Substitutions in a minibinder against Helicobacter acyl carrier protein

The binder covered a surface of Helicobacter acyl carrier protein where helices presented phenylalanine, leucine and methionine side chains, bordered by acidic loops.

Target sequence: MIQQALLEFLQEKGITPHSNLKEVNTFEIIDSMGFLELLNFLEQRTGAELDFSTFDLEDFATLEGLIATIDKALRAQNVRL

Starting binder, 83 residues: SPEEERRFRIGRGKIKIAREIAVDQLLDGNPEVREERVLEGFRRAAEEAEKESPLVAAAFYAEIPIFEAIARTYDRERAERAQ

Predicted complex (target, then binder):
């Protein structure tokens, strides 16, 4: 589950976000390095390569949006052609 | 090769978002965000990526001068506003 993995990552950094994830501004709690570290954490946990080439910064702006965007990237990887 | 191109593209997508985060925070005037600290972070991320894939690392290294150019513009704007 992406949400659970995200919360575990944040807990290890000492961050506990509000329960309403659509109101949590991602970039007030994660900087550029934190974002890259999060992606490495998620890729190790899922075994996937996360391709965000079709997404914009606004797609990650809330924790809800971040989770949805990662979920979309993982679903796209599972569709093989 | 198509696989090498895919890995490079994926690497560029990640670092592009990270660069955009850093630029947004610099433009907002966040005192915790400084060009040198961001550049150090990108260099460290490239070094870590090289352990797994030289192509991902190359994508990260390619973004550094882009960030430097943007940060230089930001520093000029901050100096002008502070006058």
């Amino acid at each position: 589950m992406i949400q659970q993995a995200l919360l575990e990552f944040l807990q290890e950094k000492g961050i506990t976000p509000h329960s309403n994830l659509k109101e949590v501004n991602t970039f007030e709690i994660i900087d550029s390095m934190g974002f890259l570290e999060l992606l490495n954490f998620l890729e190790q946990r899922t075994g996937a390569e996360l391709d965000f080439s079709t997404f914009d910064l606004e797609d990650f702006a809330t924790l809800e949006g971040l989770i949805a965007t990662i979920d979309k990237a993982l679903r796209a990887q599972n569709v093989r052609l | 090769s198509p696989e090498e191109e895919r890995r490079f593209r994926i690497g560029r997508g990640k670092i592009k978002i990270a660069r955009e985060i850093a630029v947004d925070q610099l433009l907002d005037g966040n005192p915790e965000v400084r060009e040198e600290r961001v550049l150090e972070g990108f260099r460290r991320a490239a070094e870590e990526a090289e352990k797994e894939s030289p192509l991902v690392a190359a994508a990260f290294y390619a973004e550094i001068p882009i960030f430097e150019a943007i940060a230089r513009t930001y520093d000029r704007e901050r100096a002008e506003r502070a006058q």

All structures and binding effects here were computed, and none was measured. Each variant carried substitutions in the template, meaning the best binder so far.

1. The substitution p.Lys14Met replaced a helix 1 lysine that lay against target Leu39 and formed a salt bridge with Glu43. The variant's predicted affinity decreased sharply. No reliable binding arrangement emerged, perhaps because methionine kept the lysine's greasy length but lacked its charge.

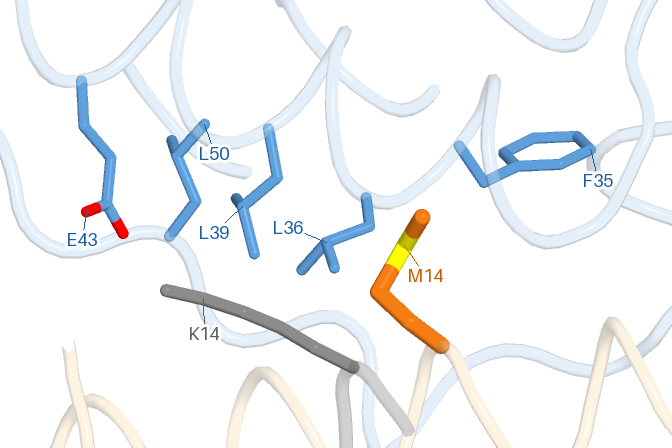
The p.Lys14Met site, with the old side chain gray, the new one orange, and target residues including Leu39 and Glu43 blue. The close-ups each come from a single predicted structure, whose polar contacts are dashed; the text follows the consensus of the predictions, so the two can differ.

2. Next, p.Lys14Tyr replaced the same lysine, while p.Phe60Val shortened a helix 3 residue without a persistent target contact. The pair left a much weaker predicted binder, which could not be placed with confidence. Losing the Glu43 salt bridge would explain both position 14 results, although the valine may have contributed.

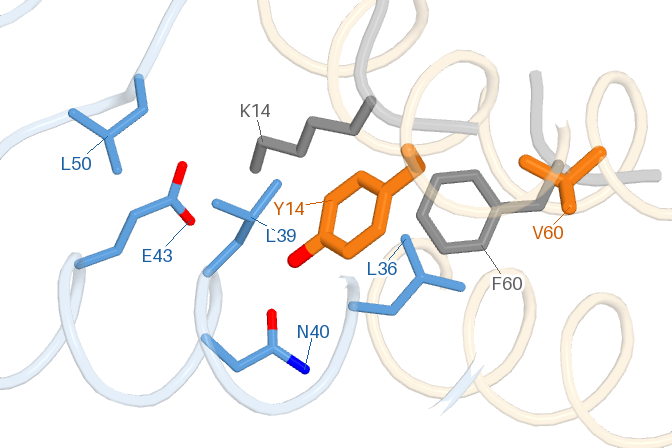
The p.Lys14Tyr and p.Phe60Val variant laid onto the template's pose, with target Leu36, Leu39 and Glu43.

3. In p.Lys16Arg with p.Ala45Asn, the old lysine had hydrogen-bonded to the backbone of target Phe55, and the alanine had grazed Leu36. Together the substitutions were predicted to improve binding, and this variant became the template. Arg16 reached the backbones of both target Phe52 and Phe55, plausibly because guanidinium can bridge carbonyls. Asn45 only brushed target Met33, but binder Phe42 and Phe60 now settled against target Met33 and Leu36, respectively. Neither substitution was tested alone.

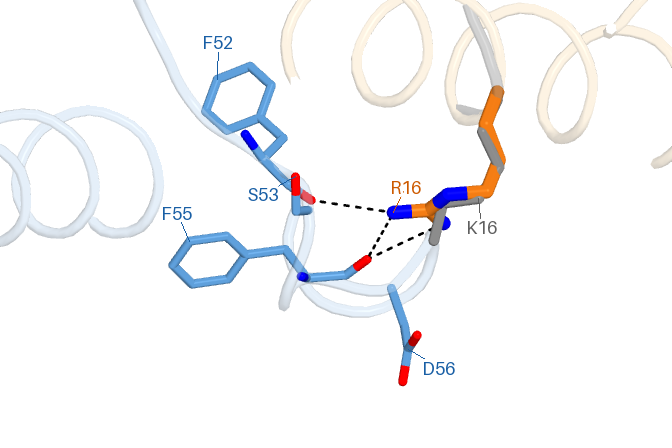
The p.Lys16Arg site beside target Phe52, Ser53 and Phe55.

4. The substitutions p.Ala18Val and p.Phe42Met changed an alanine seated against target Ser32 and Leu36, and the ring resting on Met33. Binding was expected to be far poorer. Val18 kept the alanine's partners, but Met42 scarcely reached Met33. Binder Glu20 lost target Leu57 and binder Ile21 lost Asp31, despite new contacts elsewhere. Crowding by valine or loss of the ring could have been responsible.

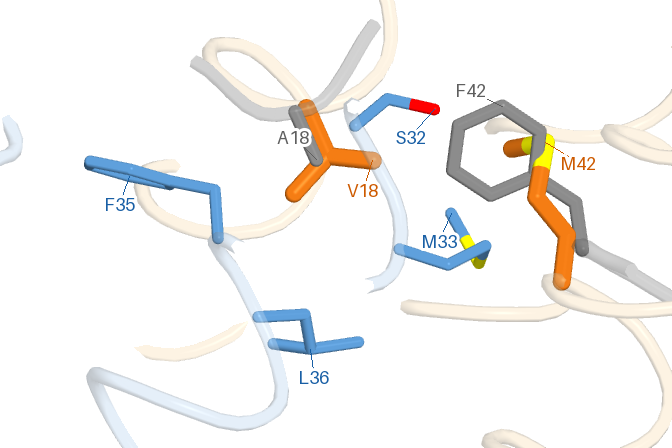
The p.Ala18Val and p.Phe42Met sites with target Ser32, Met33 and Leu36.

5. Before p.Asp24Ile and p.Gln25Lys, the aspartate touched target Leu57, while the glutamine lay against Asp31 and hydrogen-bonded to the Phe27 and Ile30 backbones. Computed affinity decreased. Ile24 retained Leu57, but Lys25 lost the Ile30 bond, and binder Arg16 traded target Phe52 for Ser53. Glutamine's amide may have fitted that stretch of backbone better than an amine.

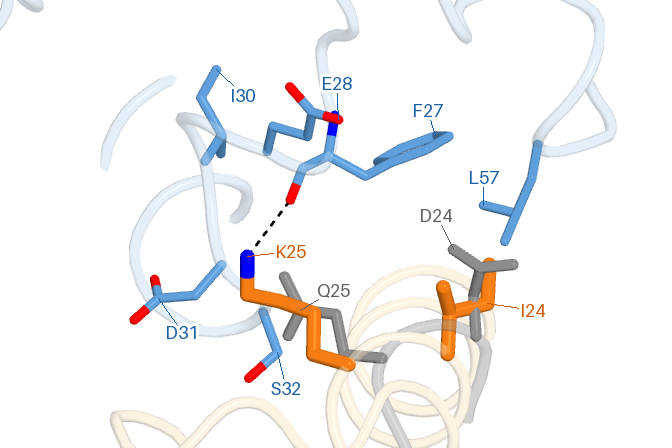
The p.Gln25Lys and p.Asp24Ile sites with target Phe27, Ile30, Asp31 and Leu57.

6. This variant combined p.Arg9Leu, p.Arg16Lys, p.Asp24Gln and p.Phe42Gly. Arg9 had formed a salt bridge with target Asp51 and a hydrogen bond with Ser53; the others had contacted the Phe52 and Phe55 backbones, Leu57 and Met33. The changes left the binder far weaker in prediction, without a dependable docking position. Removing a charge pair and an aromatic contact together was a plausible cause.

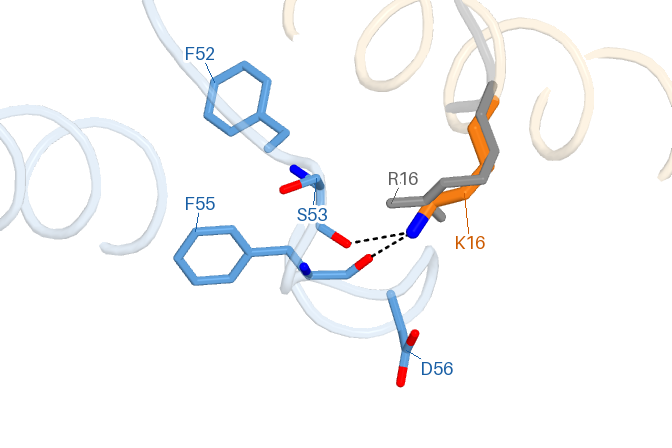
The p.Arg16Lys site beside target Phe52 and Phe55.

7. With p.Arg9Lys, p.Ile10Phe and p.Gly41Val, the same Arg9 changed alongside an isoleucine lying across target Glu49 and Asp51 and a glycine skimming Met33. These were predicted to impair binding severely, and the complex became uncertain. Added bulk or lysine's shorter reach might have mattered.

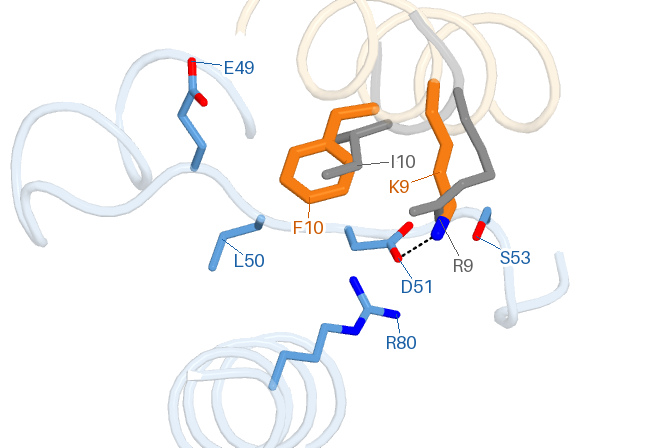
The p.Ile10Phe and p.Arg9Lys sites with target Glu49, Asp51 and Ser53.

8. The set p.Arg6Trp, p.Arg9Lys, p.Arg16Lys and p.Gln25Ile replaced the salt-bridge partners of target Glu49 and Asp51, plus both residues that bonded to target backbone. Binding was expected to be much poorer, and no convincing orientation was found. Tryptophan lacks a charge and isoleucine's side chain cannot donate hydrogen bonds, so both ends of the interface may have loosened.

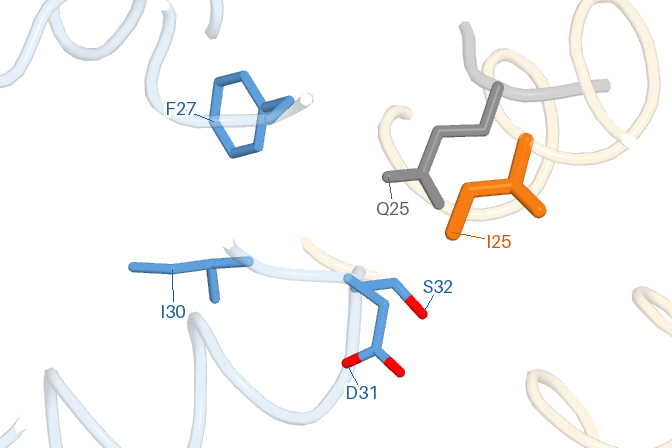
The p.Gln25Ile site beside target Phe27, Ile30 and Asp31.

9. Alone, p.Ile10Arg replaced the isoleucine against target Glu49 and Asp51. Predicted affinity fell steeply, leaving no trustworthy contacts to inspect. A positive charge might seem suited to those acids, but the compact, branched shape apparently mattered more.

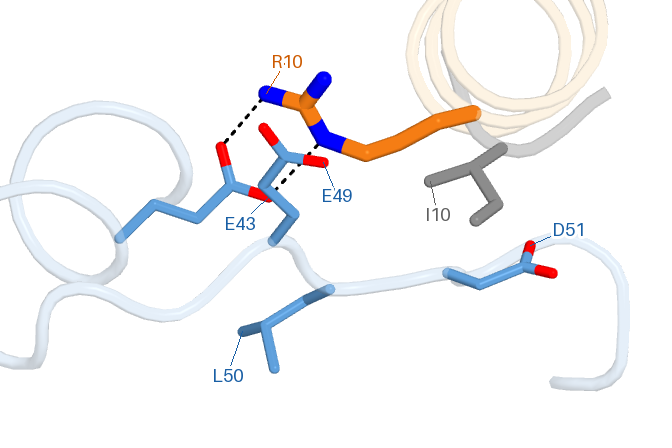
The p.Ile10Arg site with target Glu49 and Asp51.

10. The pair p.Ile10Tyr and p.Phe42Gln changed that isoleucine and the ring against target Met33. It left a far weaker modelled binder with no well-defined placement. Every larger residue tried at position 10 had accompanied a large loss, suggesting limited room, although polar Gln42 could also have hurt.

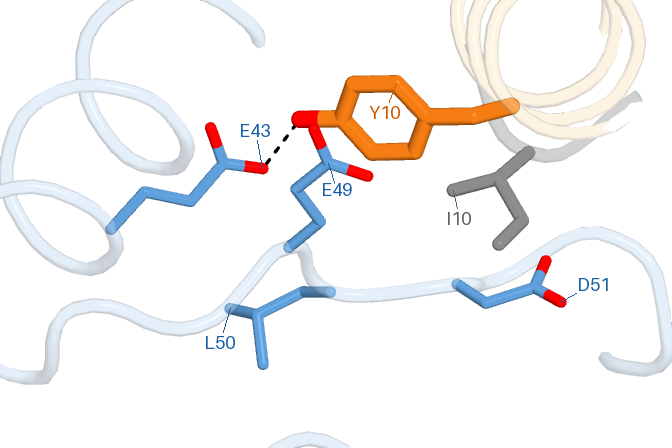
The p.Ile10Tyr site with target Glu49, Leu50 and Asp51.

11. In p.Arg7Glu, p.Ala18Glu, p.Asp24Arg and p.Gly41Glu, the first and last positions had lightly touched target Glu49 and Met33. Ala18 had sat against target Ser32 and Leu36, and Asp24 against Leu57. The combination was predicted to impair binding greatly, and its geometry was unresolved. The acidic target may have repelled the glutamates, with a particular penalty for burying one at position 18.

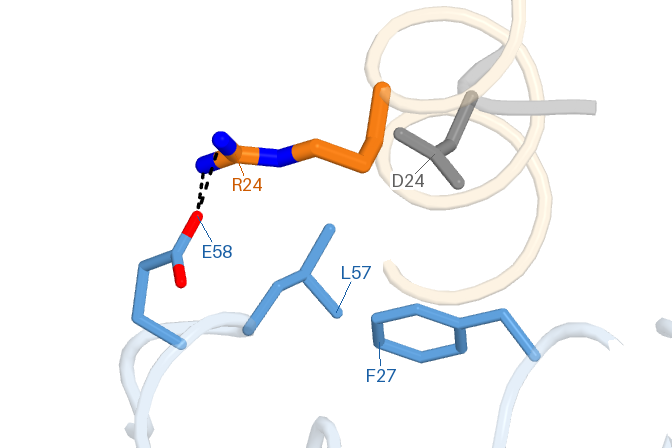
The p.Asp24Arg site near target Phe27, Leu57 and Glu58.

12. The substitution p.Asp75Glu lengthened a helix 3 residue that made no lasting target contact. Binding was expected to be better, and the variant became the template. Glu75 also stayed clear of the target, so the contacts did not explain the gain.

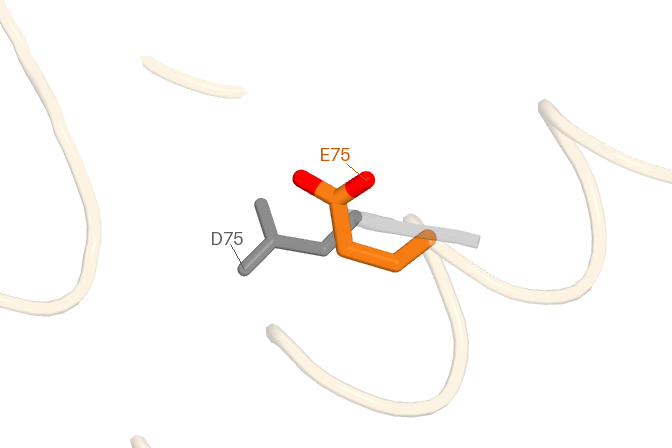
The p.Asp75Glu site, with no target residue close enough to draw.

13. Among p.Ile15Ala, p.Val23Ala and p.Glu35Pro, only the first replaced a contacting residue, which had grazed target Leu36. Computed affinity increased, and all three were carried forward. None of the new residues engaged the target steadily; binder Arg9 gained packing against target Ser53, while binder Lys14 lost a contact with Phe52. Alanine favors helices and proline can suit a helix start, so the benefit may have been structural.

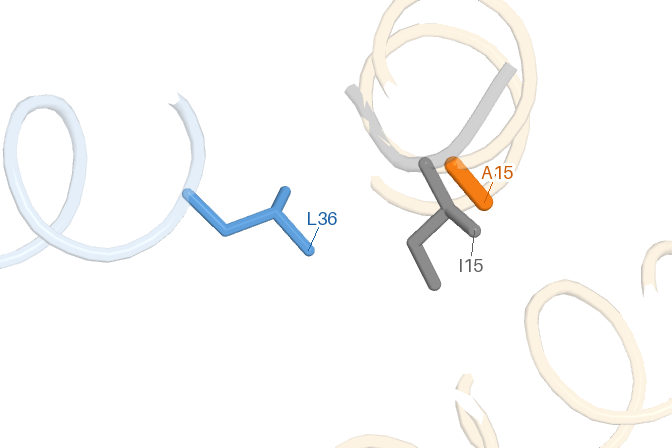
The p.Ile15Ala site near target Leu36.

14. The next variant combined p.Asp24Ile, p.Asp28Ala, p.Arg34His and p.Ile70Val, of which only position 24 had a steady partner, target Leu57. These left a stronger predicted binder, the new template. Ile24 kept that contact, and binder Ile17 now reached Leu57 too. Hydrophobic cover and less negative charge plausibly helped, but p.Asp24Ile had also appeared in the poorer variant 5 and could not be credited alone.

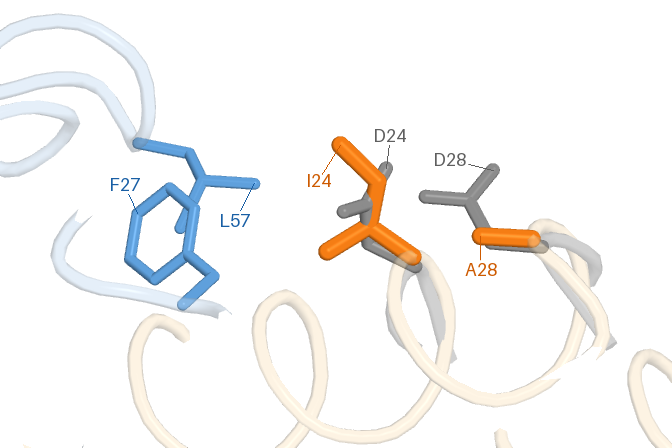
The p.Asp24Ile and p.Asp28Ala sites with target Phe27 and Leu57.

15. The substitutions p.Lys14Arg, p.Arg16Asn, p.Ile17Arg and p.Ile21Leu altered the middle of the interface. Lys14 had contacted target Leu39 and Glu43, and Arg16 the loop backbone. Ile17 had met target Phe35, Leu57 and Phe60, and Ile21 target Phe27, Asp31, Ser32 and Phe35. The set made little difference to predicted binding, and the template stayed. Asn16 disengaged, but Arg17 took over the bonds to target Phe52 and Phe55, apparently compensating. Arg14 kept the lysine's partners and added a bond to the target Leu50 backbone, while Leu21 preserved the isoleucine's contacts.

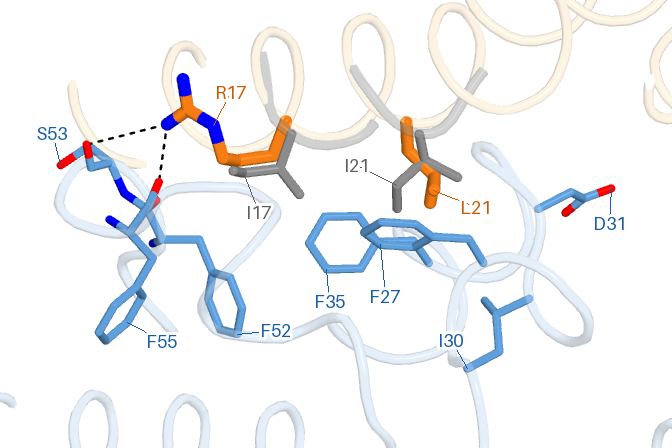
The p.Ile21Leu and p.Ile17Arg sites with target Phe27, Phe35, Phe52 and Phe55.

16. With p.Gly13Gln and p.Glu20Met, the old residues had brushed target Ser53 and rested on Leu57, respectively. Binding was expected to be poorer. Gln13 lay against target Phe52 and Ser53, and Met20 retained Leu57. However, binder Arg16 lost its Phe55 bond, and binder Ile17 exchanged Leu57 for Phe52. The added side chain may have disturbed the fit against the loop.

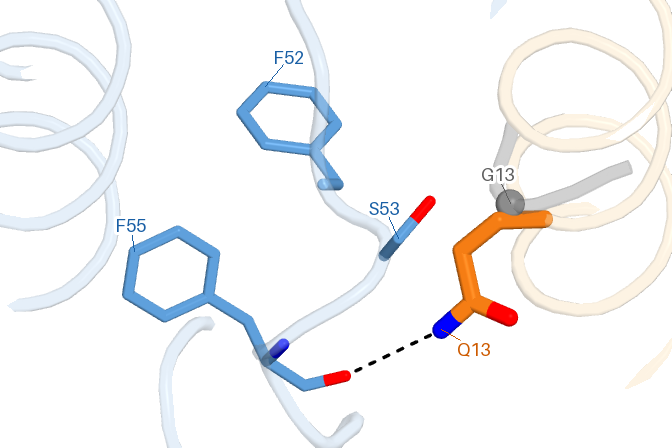
The p.Gly13Gln site beside target Phe52, Ser53 and Phe55.

The best design was variant 14, predicted to bind far better than the start. It accumulated the substitutions of variants 3, 12, 13 and 14.

Final sequence: SPEEERRFRIGRGKARIAREIAAIQLLAGNPEVHPERVLEGFRRNAEEAEKESPLVAAAFYAEIPIFEAVARTYERERAERAQ

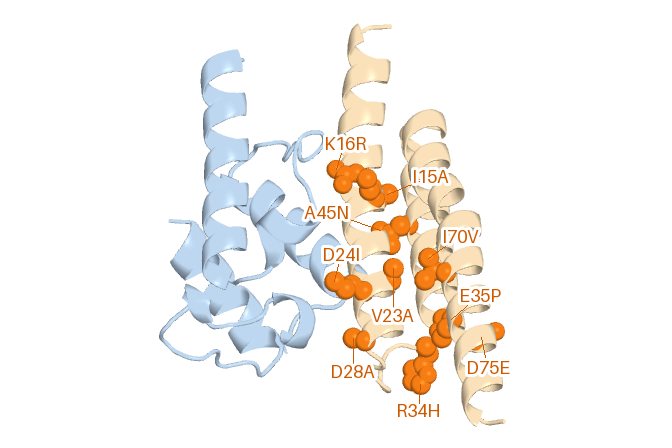
The final complex, with the target pale blue, the binder pale orange, and side chains differing from the start as orange spheres.

The predictions favored a binder whose first helix paired positive side chains at positions 6, 9 and 14 with target Glu49, Asp51 and Glu43. Binder Arg16 and Gln25 supplied hydrogen bonds to target backbone, although arginine at 17 could apparently assume the former's role. Aliphatic residues at 17, 21 and 24 covered the target's hydrophobic patch, while binder Phe42 and Phe60 covered target Met33 and Leu36.

The clearest changes to avoid were removing the charge at binder position 14 and putting a larger residue in place of Ile10. With less certainty, because those substitutions came in groups, the predictions also favored small residues at 13 and 18, glutamine at 25, an aromatic ring at 42, and no added acids facing the target.